User: The target is a DUF296 domain-containing protein from Chloroflexota.

Target sequence: MQTIHFKRGQSYLFRLPPGEDLVVGLYRVCREQNIACGAFQVHGAVRNATVGHLDQESGQVQRRVLDGEHDLVQCTGNVSSEGDSFSVHAYAVLSDREGRVTAGKLLEAEVFVAEVFCQELRGRVPVRTQDPETGLSLWPPA

Starting binder: QEPEYDENFTKREQFRYFFRKFLKEYPGIAKSNYLGYKYTGFKKFLKENGVDFSLEDLKKLFFNQ

Modelled complex:
Amino acid sequence: MQTIHFKRGQSYLFRLPPGEDLVVGLYRVCREQNIACGAFQVHGAVRNATVGHLDQESGQVQRRVLDGEHDLVQCTGNVSSEGDSFSVHAYAVLSDREGRVTAGKLLEAEVFVAEVFCQELRGRVPVRTQDPETGLSLWPPA
Amino acid sequence: QEPEYDENFTKREQFRYFFRKFLKEYPGIAKSNYLGYKYTGFKKFLKENGVDFSLEDLKKLFFNQ
């Protein structure tokens, strides 16, 4: 049975330091603060991001390396459990200095600026497992 | 205590070998509490040493040691 009702936990507002990977940095903070379930948003600027695009027919993720400086126009995601660890999933909209926009699952990016808001959720933490219908690592459906 | 590189290493043993070598070469990063510095630094180290790792394997090293 999927738990969909949570109590509001602690709210966090912080900055990741330049040079740290954004996704690994979010994981680090969640681990340090013991945030096992929550939602976050990030604003800032990154370098050398990699985004993923799911091919829904094949289930394969196509990767695109975004060399150089990009504004992190939008980045949102969640943290939950997967196996014995925390699982951080983020999606982003990025723009380069020529105004080109790329969006997708944010797989990695070196931080220049990353200002983070995170809302912890308290309750039975959803656990990602392989979903038989999609083949993806997902929580059970509601 | 670290063994020399062995061509028969599993992927995990290979990553551990290069990661320990990386930390020895960059002691300032090794002392850092910022896990993401280790990630970005190790990627650069792997590129410099001609070692090709998948993104999934790198993340397993940092999340499920």
């Amino acid at each position: 049975m999927q738990t969909i009702h949570f109590k509001r936990g602690q709210s966090y507002l912080f900055r990741l330091p330049p040079g740290e990977d954004l996704v690994v940095g979010l994981y680090r903070v969640c681990r340090e603060q013991n945030i096992a379930c929550g939602a976050f948003q990030v604003h800032g600027a990154v370098r050398n991001a990699t985004v993923g695009h799911l091919d829904q027919e094949s289930g394969q993720v196509q990767r695109r390396v975004l060399d150089g400086e990009h504004d992190l126009v939008q980045c949102t995601g969640n943290v939950s459990s997967e196996g014995d660890s925390f699982s951080v999933h983020a999606y982003a909209v990025l723009s380069d200095r020529e105004g080109r926009v790329t969006a997708g699952k944010l797989l990695e990016a070196e931080v220049f600026v990353a200002e983070v808001f995170c809302q912890e959720l308290r309750g039975r933490v959803p656990v990602r497992t392989q979903d038989p219908e999609t083949g993806l690592s997902l929580w059970p459906p509601a | 205590q670290e063994p020399e590189y062995d061509e028969n290493f599993t992927k995990r043993e290979q990553f551990r070998y290069f990661f320990r070598k990386f930390l020895k070469e960059y002691p300032g990063i090794a002392k850092s509490n910022y896990l993401g510095y280790k990630y970005t630094g190790f990627k650069k180290f792997l590129k410099e040493n001609g070692v090709d790792f998948s993104l999934e394997d790198l993340k397993k090293l940092f999340f499920n040691q």

All structures and outcomes here are computed predictions, not measurements.

What does the binder mutant Gly36Arg/Phe63Leu do?

Model: Gly36 hydrogen-bonds through its backbone to target Glu20 and Asp21, while the binder's Phe63 rests on target Val24 and Tyr27. The mutant ranks far lower, with no reliable pose. Arginine probably cannot fit where glycine approaches so closely, though the swaps are not tested separately.

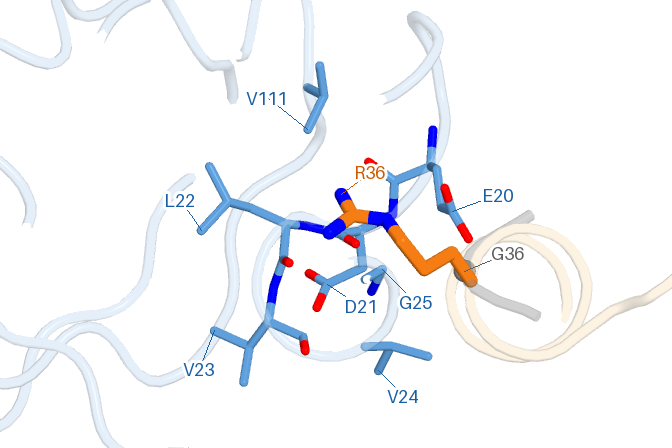
Gly36Arg overlaid on the earlier pose near target Glu20 and Asp21, with the old residue gray, the new one orange and the target blue. The close-ups each come from a single predicted structure, whose polar contacts are dashed; the text counts only contacts that most of the models share.

User: And Leu55Asp/Phe63Ile?

Model: Leu55, in helix 4 with Phe63, lies against target Arg63, Leu107 and Glu108. Predicted binding is greatly reduced, and the binder's placement is uncertain. Aspartate may lose nonpolar contact and repel target Glu108.

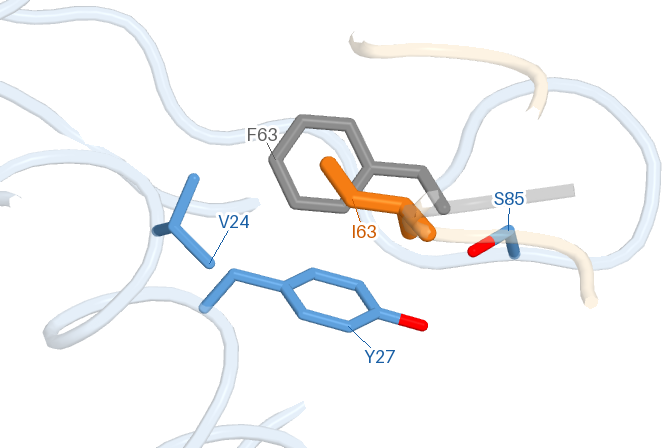
Phe63Ile with target Val24, Tyr27 and Ser85.

User: What about Thr40Ile/Ser54Glu?

Model: Thr40, in helix 3, touches target Asp21 and Glu110 and hydrogen-bonds to the backbone of target Gly19. The binder's loop residue Ser54 has no steady partner. This mutant ranks higher and becomes the working design. Ile40 loses the hydrogen bond but keeps both other contacts, and Glu54 grazes target Arg63. Added nonpolar surface, charge attraction or both may help.

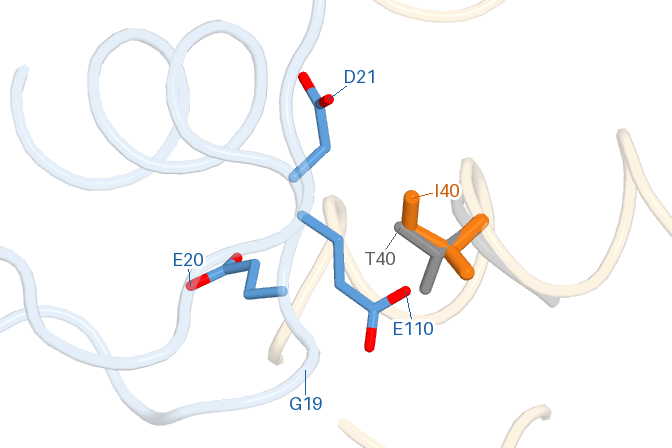
Thr40Ile with target Gly19, Asp21 and Glu110.

User: How does Tyr34Trp/Tyr39Arg fare?

Model: Loop residue Tyr34 sits against target Pro17, Glu20 and Arg28. Tyr39, in binder helix 3, contacts target Asp21 and Val24 and hydrogen-bonds to target Glu108. The pair is predicted to destabilize the complex severely, leaving no dependable pose. Tryptophan may be too bulky, or arginine a poor substitute for a flat ring.

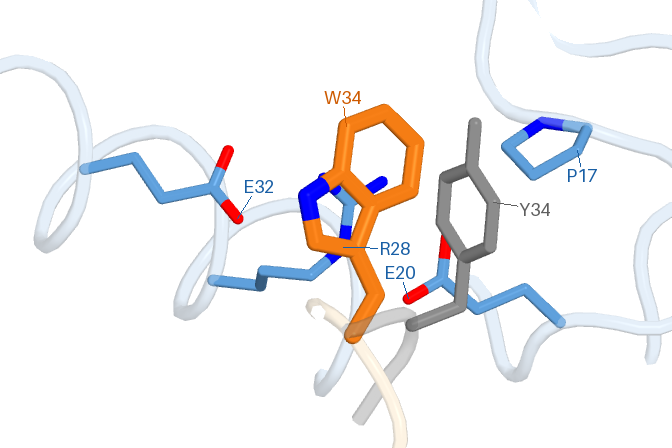
Tyr34Trp overlaid on the earlier pose, with target Pro17, Glu20 and Arg28.

User: And Tyr34Phe/Asn64Ser?

Model: This removes the hydroxyl from that same loop tyrosine and shortens Asn64, which brushes target Tyr27 and Ser85. It ranks far lower. Phe34 keeps the tyrosine's partners, while Ser64 has no lasting contact. These small contact changes do not explain so large a drop.

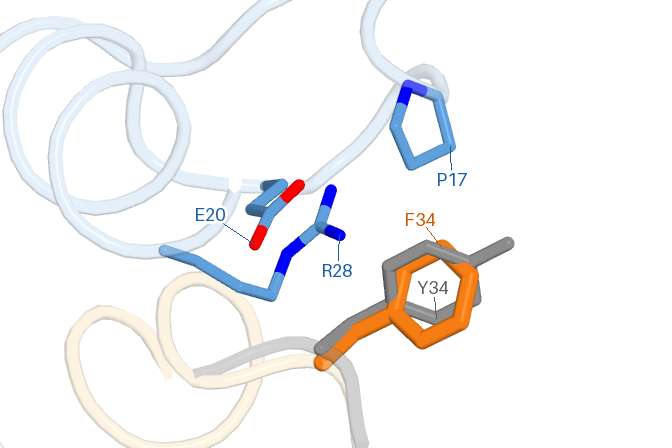
Tyr34Phe with target Pro17, Glu20 and Arg28.

User: What happens with Leu35Lys/Tyr37Lys?

Model: Both sit in helix 3. Leu35 covers target Val24, Tyr27 and Arg28, while the binder's Tyr37 lies along target Pro17, Gly19 and Glu20 and hydrogen-bonds to the backbone of target Pro18. Predicted binding is sharply reduced, and no clear pose emerges. Burying a charge on the leucine's largely nonpolar patch is one likely cost.

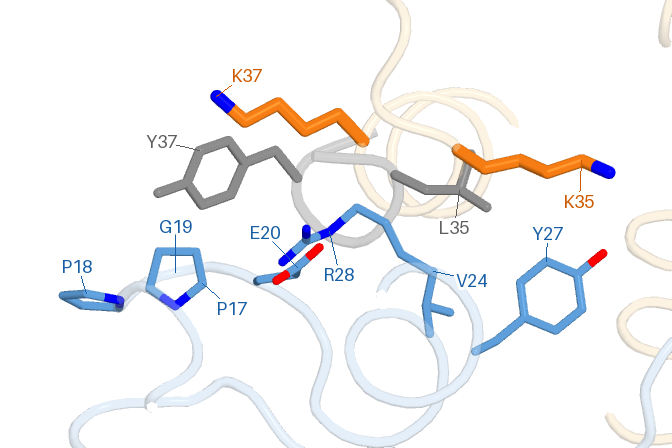
Leu35Lys/Tyr37Lys with target Pro17, Glu20, Val24 and Tyr27.

User: What about Lys43Met/Phe62Leu?

Model: Lys43, in helix 3, forms a salt bridge with target Glu108, and the binder's Phe62 lightly touches target Val24 and Tyr27. The mutant ranks much lower and cannot be placed reliably. Neutral methionine cannot make the salt bridge, which may account for part of the loss.

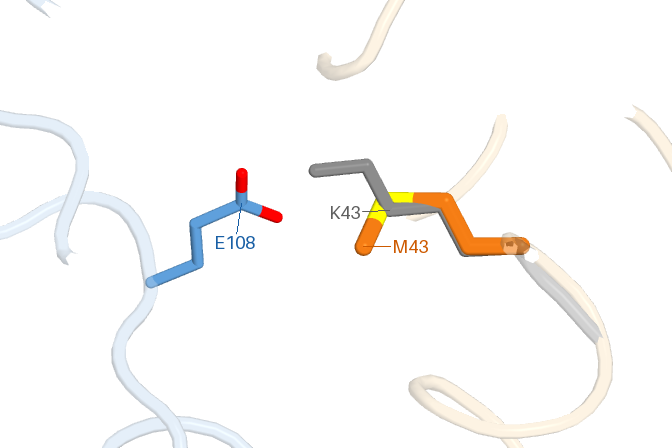
Lys43Met overlaid on the earlier pose, with target Glu108.

User: And Ile40Val/Leu55His?

Model: Ile40 meets target Asp21 and Glu110, and the binder's Leu55 meets target Arg63, Leu107 and Glu108. Predicted binding is greatly reduced. His55 keeps the same neighbors, but Val40 no longer reaches target Glu110. Valine may be too short there, or histidine too polar beside target Leu107.

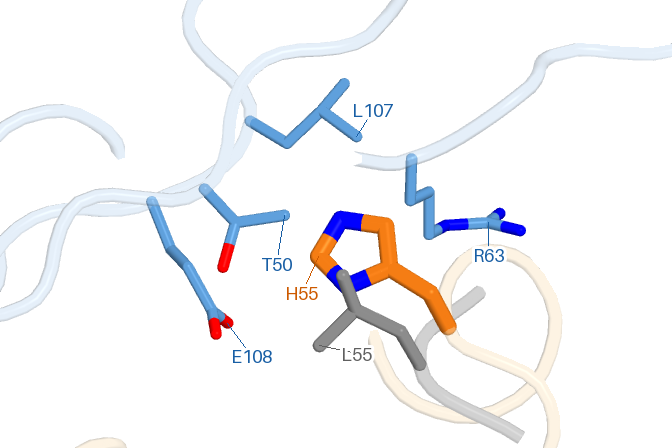
Leu55His with target Arg63, Leu107 and Glu108.

User: How about Tyr39Gly/Leu55Tyr?

Model: Both old residues touch target Glu108, Tyr39 also spanning target Asp21 and Val24. These swaps are predicted to destabilize the complex strongly, with no trustworthy pose. Glycine removes the ring and its hydrogen bond and may loosen helix 3, while Tyr55 could crowd its site.

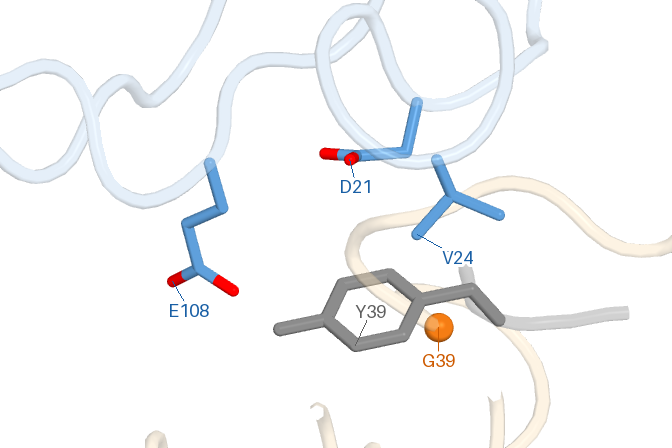
Tyr39Gly overlaid on the earlier pose, with target Asp21, Val24 and Glu108.

User: What does Asn33Lys/Leu55Val/Lys59Gln/Phe63Leu do?

Model: Loop residue Asn33 skims target Arg28 and Glu32. In binder helix 4, Leu55 touches target Arg63, Leu107 and Glu108, and Lys59 hydrogen-bonds to the backbone of target Leu107. The binder's Phe63 rests on target Val23, Val24 and Tyr27, its backbone bonding to target Tyr27 and Ser85.

Predicted binding is improved, and all four swaps join the working design. Lys33 and Gln59 preserve the earlier contacts, Val55 keeps target Leu107 and Glu108, and Leu63 keeps target Val24 and Tyr27. The binder's Glu56 picks up a salt bridge to target Arg63 and contact with target Leu107. Smaller side chains may let helix 4 settle better, but no swap can be credited alone. Since Leu63 is tolerated here, Gly36Arg looks the likelier cause of the first mutant's drop.

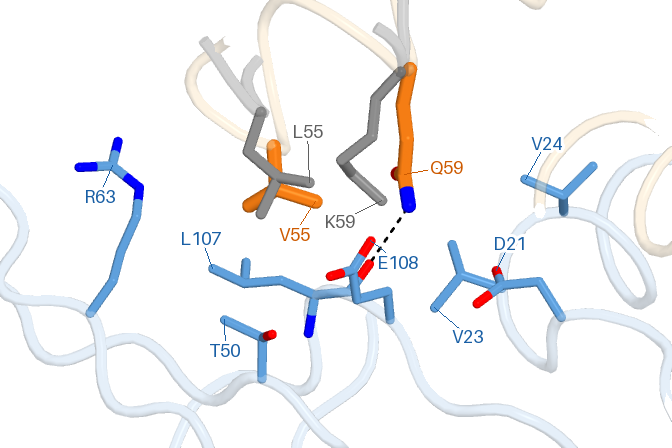
Leu55Val/Lys59Gln with target Val24, Arg63, Leu107 and Glu108.

User: And Tyr34Asp/Gln59Asn?

Model: Tyr34 lies on target Pro17, Glu20 and Arg28, and the binder's Gln59 bonds to the backbone of target Leu107. This mutant ranks far lower, without a credible pose. Aspartate may repel target Glu20, and asparagine may fall short of the backbone.

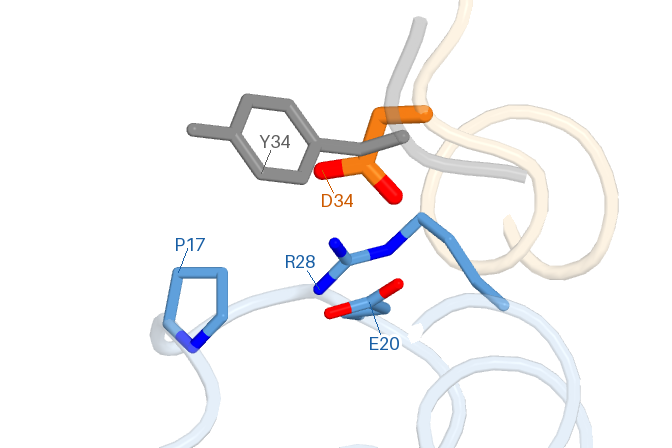
Tyr34Asp with target Pro17, Glu20 and Arg28.

User: What about Gln59Glu/Asn64Leu?

Model: Gln59 makes that same hydrogen bond, while Asn64 only grazes target Ser85. Predicted binding is steeply reduced. Leu64 finds no steady partner, and Glu59 sits near the negative charge of target Asp21. Repulsion is a plausible cause, along with glutamate's inability to donate a hydrogen bond.

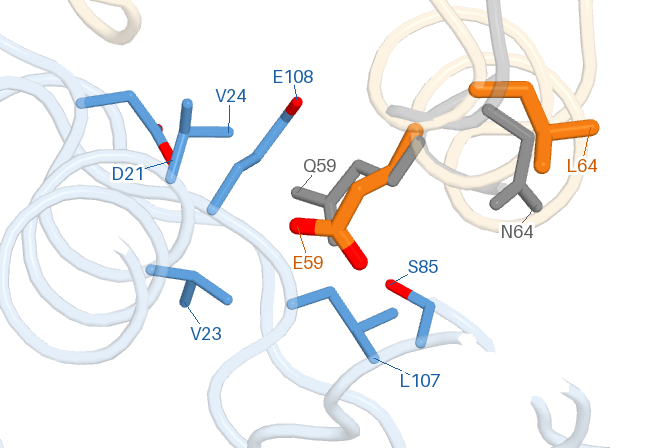
Gln59Glu/Asn64Leu with target Asp21, Ser85 and Leu107.

User: How does Tyr37Leu/Glu54Ile/Phe62Asp/Leu63Glu fare?

Model: Tyr37 lines the target loop from Pro17 to Glu20, and the binder's Glu54 now forms a salt bridge with target Arg63. The binder's Phe62 brushes target Val24, and its Leu63 covers target Val24 and Tyr27. The set ranks far lower, with no convincing placement. It removes a charge pair and puts two acids by a nonpolar patch, either of which could be costly.

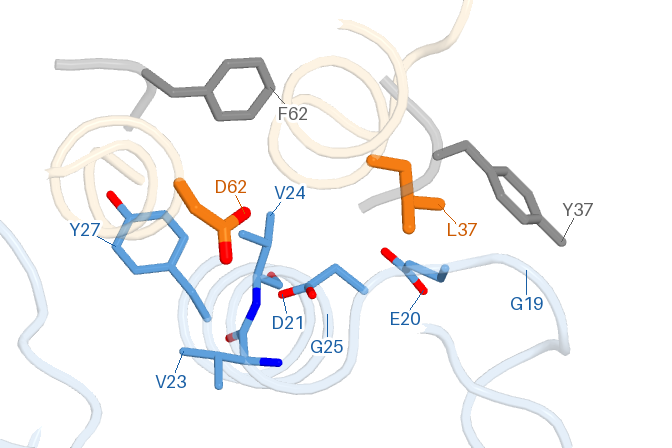
Tyr37Leu/Phe62Asp overlaid on the earlier pose, with target Gly19, Glu20, Val24 and Tyr27.

User: And Tyr37Val/Ile40Leu?

Model: Tyr37 lines that same loop, hydrogen-bonding to target Pro18, and the binder's Ile40 touches target Asp21 and Glu110. The pair is predicted to stabilize the complex and enters the working design. Leu40 keeps both partners, while Val37 retains only target Glu20. The binder's Leu35 gains a backbone hydrogen bond to target Glu20, and its Gln59 reaches target Val24. A small shift in seating may outweigh the lost tyrosine contacts.

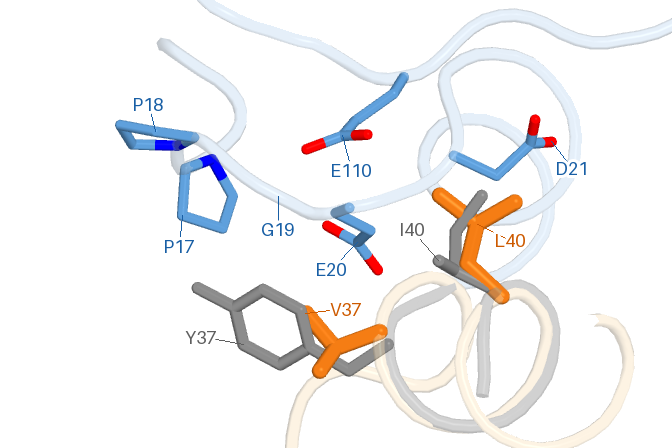
Tyr37Val/Ile40Leu with target Pro18, Glu20, Asp21 and Glu110.

User: What happens with Tyr34Asn/Glu56Trp?

Model: Tyr34 still rests on target Pro17, Glu20 and Arg28, while the binder's Glu56 pairs with target Arg63 and touches target Leu107. The mutant ranks much lower. Asn34 hydrogen-bonds to target Glu20 but loses target Pro17, and Trp56 makes no steady contact. Although the binder's Leu40 gains target Glu20, its Leu35 loses the bond to that residue and contact with target Val24 and Arg28. The ring may help seat its neighbor, and the lost salt bridge may matter too.

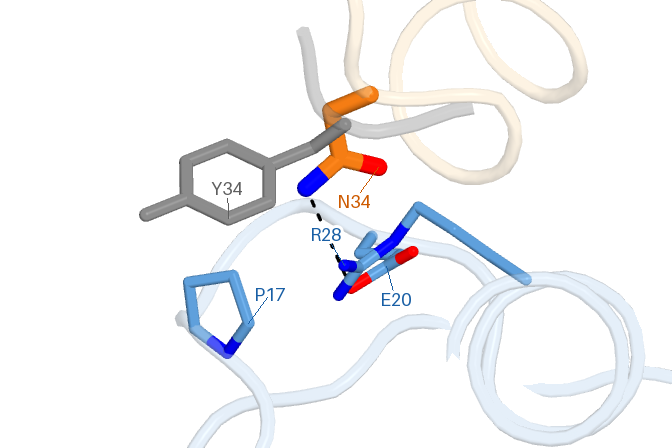
Tyr34Asn with target Pro17, Glu20 and Arg28.

User: And Lys38Ile/Leu61Phe?

Model: Neither Lys38 in helix 3 nor Leu61 in helix 4 steadily touches the target. Predicted binding is essentially unchanged, so the working design stays. The new side chains also lack steady contacts, which probably explains the result, although the binder's Gln59 slips off target Val24.

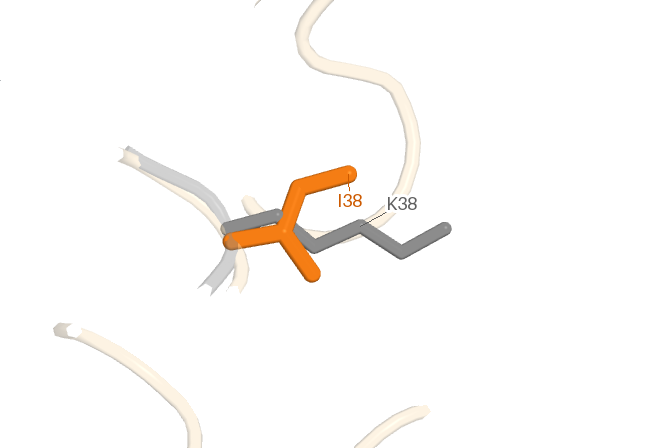
Lys38Ile, with no target residue near enough to draw.

User: Which design ranks highest overall?

Model: The one carrying Asn33Lys/Tyr37Val/Thr40Leu/Ser54Glu/Leu55Val/Lys59Gln/Phe63Leu. It ranks far higher than the start, and its interface is confidently predicted.

Final binder: QEPEYDENFTKREQFRYFFRKFLKEYPGIAKSKYLGVKYLGFKKFLKENGVDFEVEDLQKLFLNQ

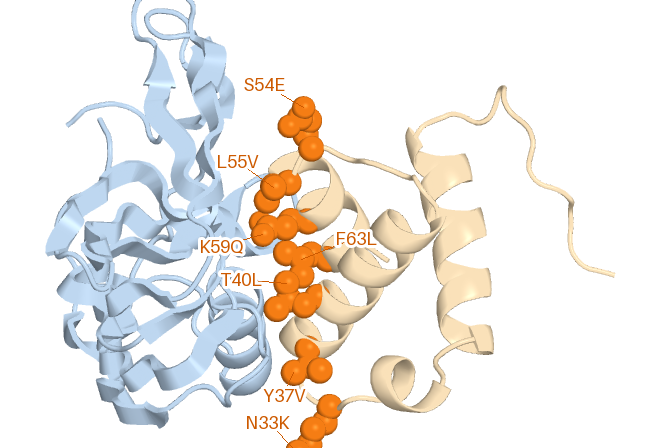
The final complex, with the target pale blue, the binder pale orange and side chains changed from the start as orange spheres.

User: What does this target want from a binder?

Model: Swaps always come in groups, so preferences at single positions are inferred. Around binder helix 3, the predictions favor Tyr34 against target Pro17, Glu20 and Arg28, nonpolar Leu35 on target Val24 and Tyr27, and tiny Gly36, whose backbone bonds to target Glu20 and Asp21. They also favor binder Tyr39 and Lys43 engaging target Glu108, and leucine or isoleucine at 40 reaching target Glu110. Valine suffices at 37 alongside Leu40.

Around binder helix 4, they favor acids at 54 and 56 for target Arg63, a compact nonpolar residue at 55, a hydrogen-bond donor such as glutamine at 59 for the backbone of target Leu107, and a nonpolar residue at 63 on target Tyr27.

The predictions argue against replacing binder Tyr34, Tyr39 or Lys43, adding bulk at 36, putting charges at 35 or 63, using a polar or aromatic residue at 55, or placing an acid at 59 near target Asp21.